Side-chain swaps in a minibinder against an Erythrobacter RidA family protein

The target is a RidA family protein from Erythrobacter.

Target sequence: MPHPTTILTAALTLVLAGTPALAQNAPATTPEFLPNTGSSAPFSRAVQVGDTLYLAGQLGFARSTDADQTNGIEAETRRAMERIGETLALYGLTHDALFKCTVWLANIDDFGAFNAVYRTFFKEGRYPTRSTMAVKALAAGAQIEIVCIAYNPKTNSRLGARSPTSFSQ

Starting binder sequence: MKLIYSKELDVPTKEFKNKHIEIQKELIEKYGVEPVDMFSAGLGPHLVEILKSKDGKIKVILNMEQEPGSDEVNIKIEVYE

All structures and binding outcomes here are predictions from modeled target–binder complexes, and none was measured.

The first mutant changed binder Ile50 to Arg and ranked better than the starting design. In strand 3, Ile had only grazed the target's Thr37. Arg hydrogen-bonded to that residue's backbone and lay against target Asn36 and Phe167. Its reach and hydrogen-bond donors probably outweighed the like charge of nearby target Arg45. This mutant became the template, the best design so far and the basis for further swaps.

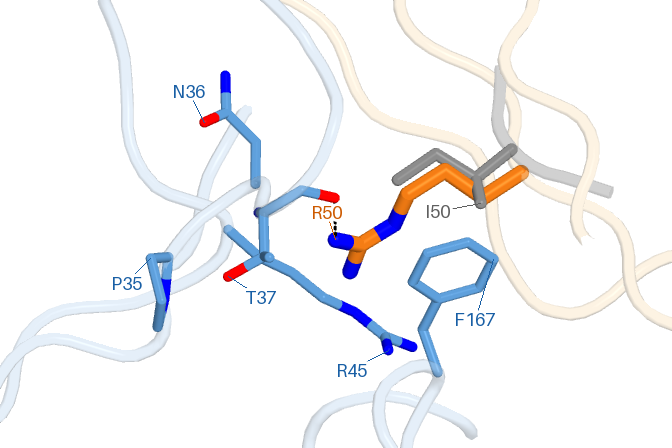
Ile50 to Arg, with the old side chain gray, the new one orange, and target Pro35, Asn36, Thr37, Arg45 and Phe167 blue. Dashes in these pictures mark polar contacts in a single prediction; the text counts only contacts that most of the models share.

Swapping His46 to Met together with Leu51 to Phe, both in strand 3, was expected to enhance affinity. His had rested on target Ala41 and Phe43, whereas Met met Ala139 and Ala140, a plausible fit for a flexible, nonpolar chain. Position 51 only brushed target Phe167 before and after. Neither swap was tested alone, so the credit is shared, and both entered the template.

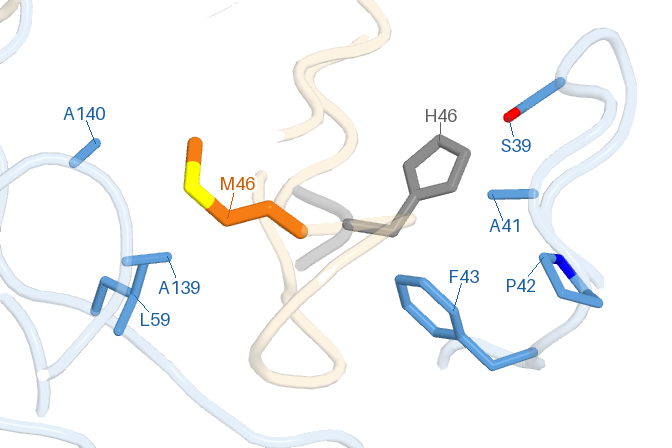
His46 to Met, with target Ala41, Pro42, Phe43, Ala139 and Ala140.

Gln66 to Arg scored far below the template. From strand 4, Gln had hydrogen-bonded to the backbone of target Ala140. The mutant could not be placed reliably on the target, so its contacts are unknown, though a longer, charged chain may fit this nonpolar loop poorly. Gln stayed.

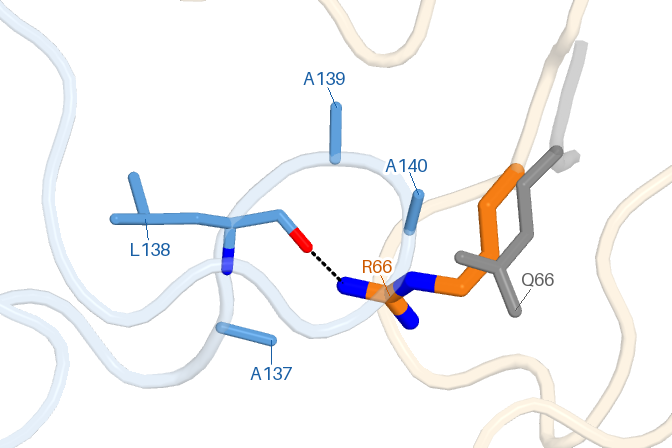
Gln66 to Arg beside target Ala137, Leu138, Ala139 and Ala140.

With Ala41 to Ile, the design came out far behind in the prediction. Both residues touched target Phe43, but elsewhere in strand 2, binder Asp37 lost its packing with target Arg45, and binder Met38 its backbone hydrogen bond to target Gln58. The branched side chain may have pushed the strand out of place. Ala was retained.

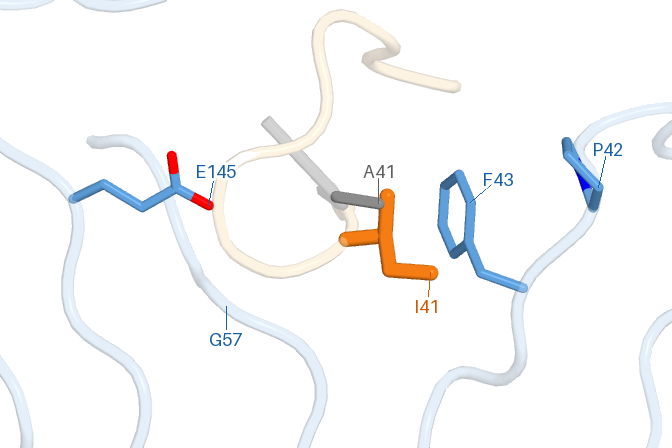
Ala41 to Ile, with target Pro42, Phe43, Gly57 and Glu145.

Pro35 to Val ranked worse and was dropped. This strand 2 proline had lain against target Arg63 and Thr65, and Val kept only Arg63. Binder Val48 also lost touch with target Phe43. Proline's rigid ring may hold the strand in a shape that suits the target loop.

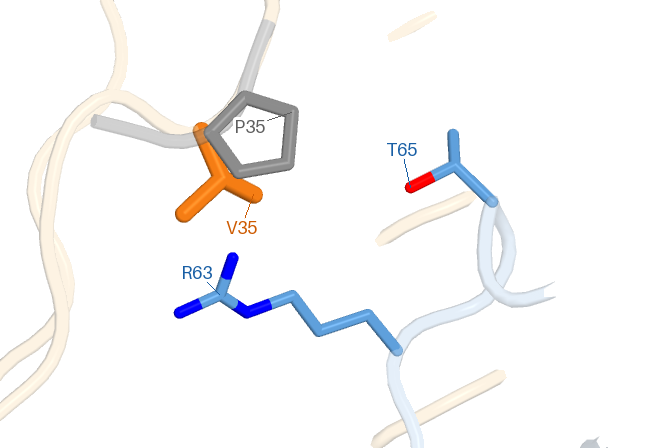
Pro35 to Val near target Arg63 and Thr65.

A mutant combining Met38 to Leu and Phe39 to Glu was expected to reduce affinity sharply. In strand 2, Met had touched target Arg63 and Arg83 and bonded through its backbone to Gln58, while Phe had nestled among target Asn36, Phe43, Arg45 and Ala56. Leu merely skimmed Arg63, and Glu skimmed Asn36. A charge in place of a well-packed ring is likely costly, but the two effects cannot be separated. Both swaps were discarded.

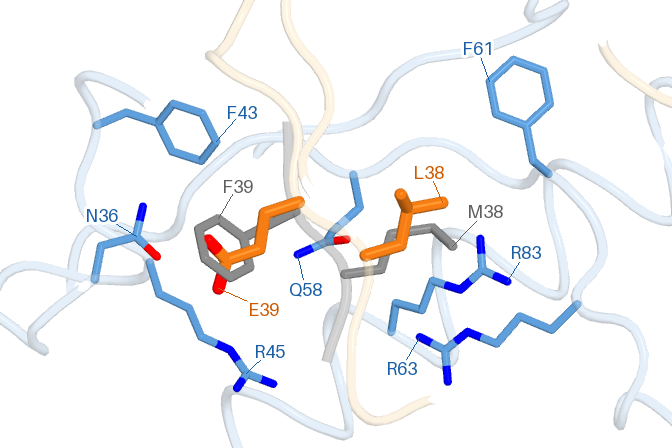
Met38 to Leu and Phe39 to Glu, with target Asn36, Phe43, Arg45, Gln58, Arg63 and Arg83.

Asp37 to Ser ranked far worse than the template. Asp, also in strand 2, had formed a salt bridge with target Arg45, while the short, neutral Ser found no lasting partner. The backbone bond from binder Met38 to target Gln58 vanished too, suggesting that the charge pair helps anchor the strand. Asp remained.

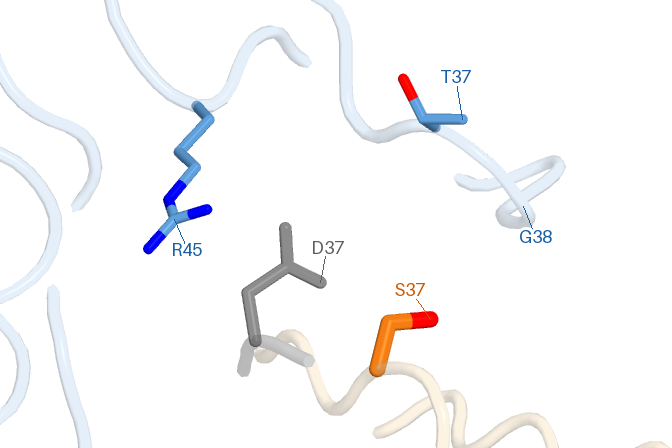
Asp37 to Ser beside target Thr37, Gly38 and Arg45.

Val73 to Ile scored about level with the template. Either side chain reached from strand 5 to target Ala140, so the extra carbon seemed to add little. The template kept Val.

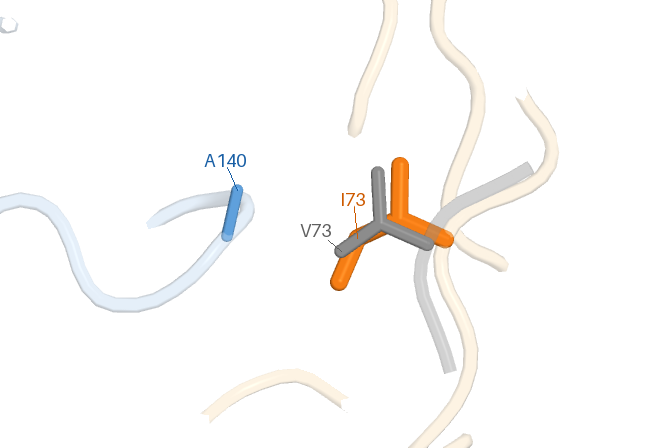
Val73 to Ile next to target Ala140.

Changing Val48 to Asn put the design far behind in the prediction. From strand 3, Val had touched target Ser39 and Phe43. Asn held only Ser39, and several strand 2 contacts disappeared. A polar amide is probably a poor partner for the Phe43 ring, and the swap was left out.

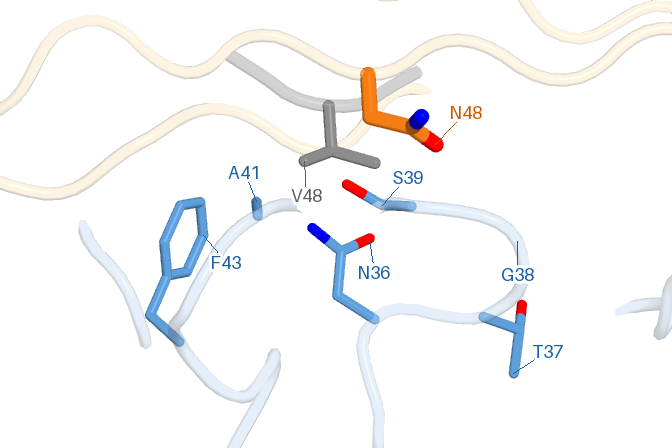
Val48 to Asn, with target Gly38, Ser39, Ala41 and Phe43.

Lys17 to Ile was expected to reduce affinity. In the helix, Lys had leaned on target Phe61 and Asn71, formed a salt bridge with Glu76 and hydrogen-bonded to the Gly141 backbone. Ile preserved the packing but neither polar link, which suggests that the charged tip mattered. Lys was kept.

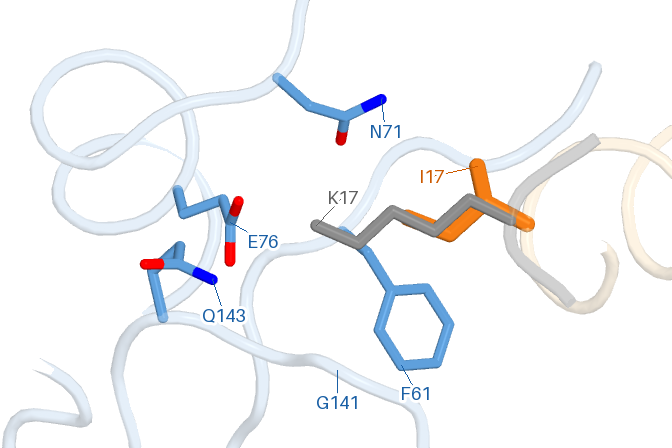
Lys17 to Ile among target Phe61, Asn71, Glu76, Gly141 and Gln143.

Ser40 to Ala came out ahead in the prediction. This strand 2 position gave up its hydrogen bond to target Glu145, but kept its backbone pairing with Gly57 and its contact with Leu59, and now touched Gln58 as well. A hydroxyl must shed water to enter an interface, and here its bonds may not have repaid that cost. Ala40 joined the template.

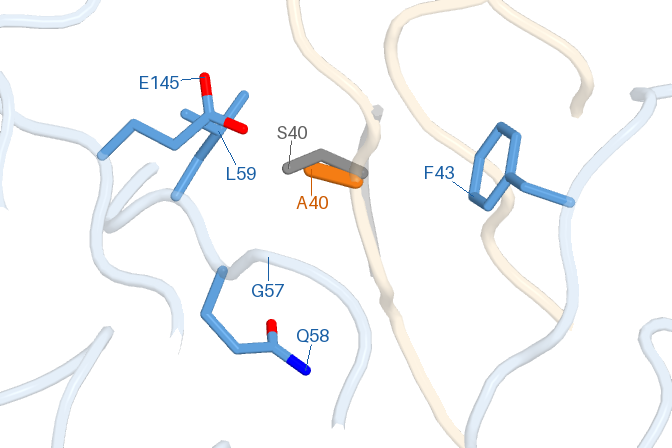
Ser40 to Ala, with target Gly57, Gln58, Leu59 and Glu145.

The Ile61 to His mutant scored far below this template. Ile, in strand 4, had covered target Gly38, Ser39 and Phe167, whereas His made only glancing contact with Gly38. Despite some new contacts elsewhere, the flat, polar ring seemed a poor substitute for aliphatic bulk. Ile stayed.

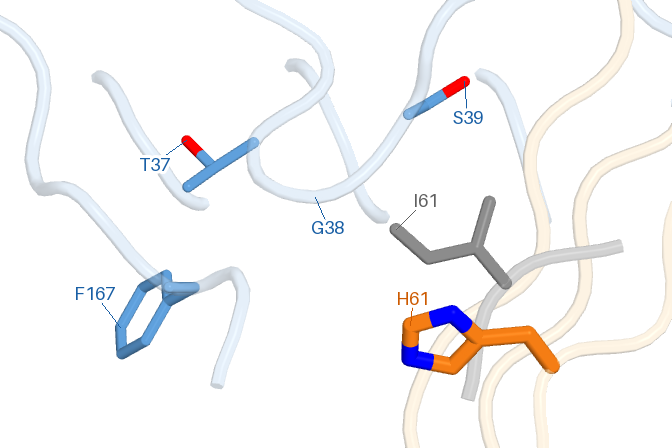
Ile61 to His near target Thr37, Gly38, Ser39 and Phe167.

Pro35 to Val, now made on the template carrying Ala40, ranked far worse. Where Pro had met target Arg63 and Thr65, Val hardly reached Arg63, and binder residues 36 to 38 lost contacts too. This again fitted the idea that proline shapes the strand, and Pro remained.

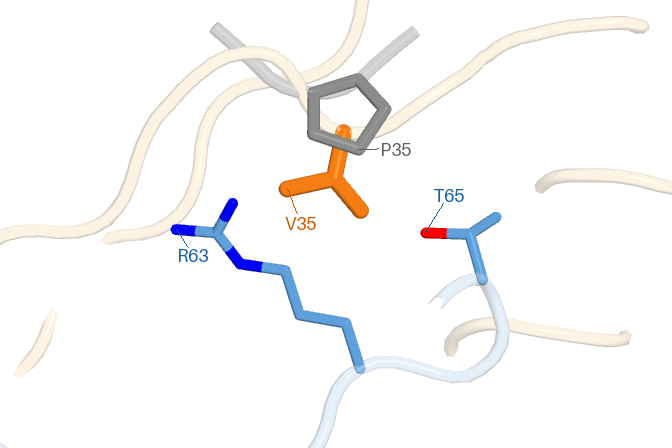
Pro35 to Val in the Ala40 background, with target Arg63 and Thr65.

Lys52 to Gln left predicted affinity essentially unchanged. In strand 3, Lys had touched target Ser166 and Phe167 and hydrogen-bonded to the Ser166 backbone. Gln lost Phe167 but still touched and bonded to Ser166, so the charge appeared dispensable. The swap was not adopted.

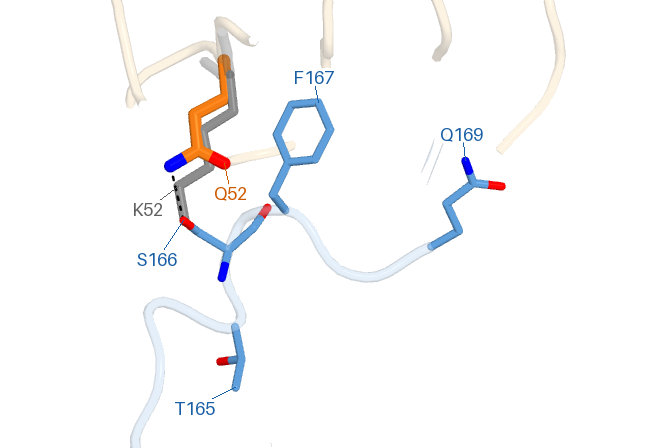
Lys52 to Gln beside target Thr165, Ser166, Phe167 and Gln169.

Binder Pro45 to Arg scored above the template. Pro, at the start of strand 3, had touched target Pro42, while Arg lay against target Ala139. Nearby, binder Leu43 traded its packing with target Ala139 for Trp104, Val135 and Leu138. Removing the proline may have freed the adjoining loop to settle into this hydrophobic patch. The swap was carried forward.

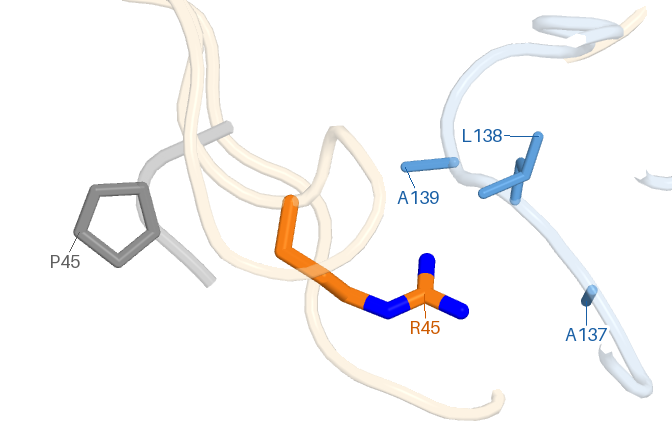
Pro45 to Arg, with the old binder superposed on the new pose, beside target Ala137, Leu138 and Ala139.

Lys25 to Thr paired with Glu49 to Tyr ranked worse. In the helix, Lys had rested on target Ser64, which the shorter Thr scarcely reached. In strand 3, Glu had grazed target Arg63, and Tyr only grazed Phe61 and Ala62. Binder His20 also lost its hydrogen bond to the target's Ala62 backbone. Neither swap could be blamed alone, and neither was kept.

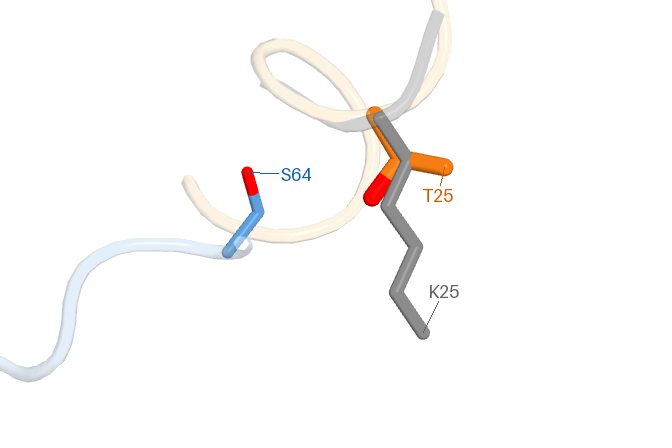
Lys25 to Thr next to target Ser64.

Arg50 to Trp was expected to reduce affinity greatly. Arg had hydrogen-bonded to the backbone of target Pro35 and Thr37 while touching Asn36 and Phe167. Trp touched Thr37 and Phe167 without those bonds, and binder Lys59 and Ile61 lost contacts with Phe167. Like the original Ile, it apparently could not satisfy the target's backbone as Arg did, so Arg stayed.

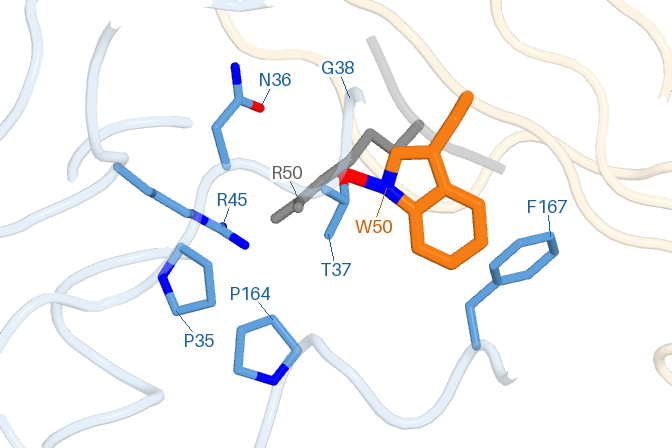
Arg50 to Trp, with target Pro35, Asn36, Thr37, Arg45 and Phe167.

The best design overall carried Ser40 to Ala, Pro45 to Arg, His46 to Met, Ile50 to Arg and Leu51 to Phe. It ranked far better than the start, and its interface was predicted with confidence.

Final binder sequence: MKLIYSKELDVPTKEFKNKHIEIQKELIEKYGVEPVDMFAAGLGRMLVERFKSKDGKIKVILNMEQEPGSDEVNIKIEVYE

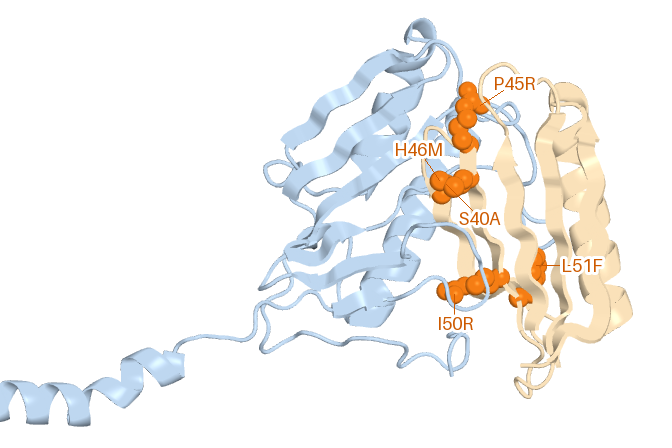
The final complex, with the target pale blue, the binder pale orange and the changed side chains as orange spheres.

Against this target, the predictions favor a closely seated strand 2, bonded through its backbone to target Gly57 and Gln58. That strand did best with rigid Pro35, acidic Asp37 facing target Arg45, the Met38 and Phe39 pair intact, and small alanines at 40 and 41. They also favor nonpolar side chains at binder 48, against target Phe43, and at binder 61, against target Gly38, Ser39 and Phe167. Arg in place of Pro at binder 45 was preferred, perhaps because binder Leu43 could then reach target Trp104, Val135 and Leu138. Met46 and Phe51 were supported only as a pair.

The favored polar side chains had specific partners: binder Lys17 with target Glu76, Arg50 with the backbone of target Pro35 and Thr37, and Gln66 with that of target Ala140. Binder positions 52 and 73 tolerated modest swaps. The predictions argue against added bulk at binder 41, polar replacements at 48 and 61, Arg at 66, Val for Pro35, and giving up the charged side chains at 17, 37 and 50.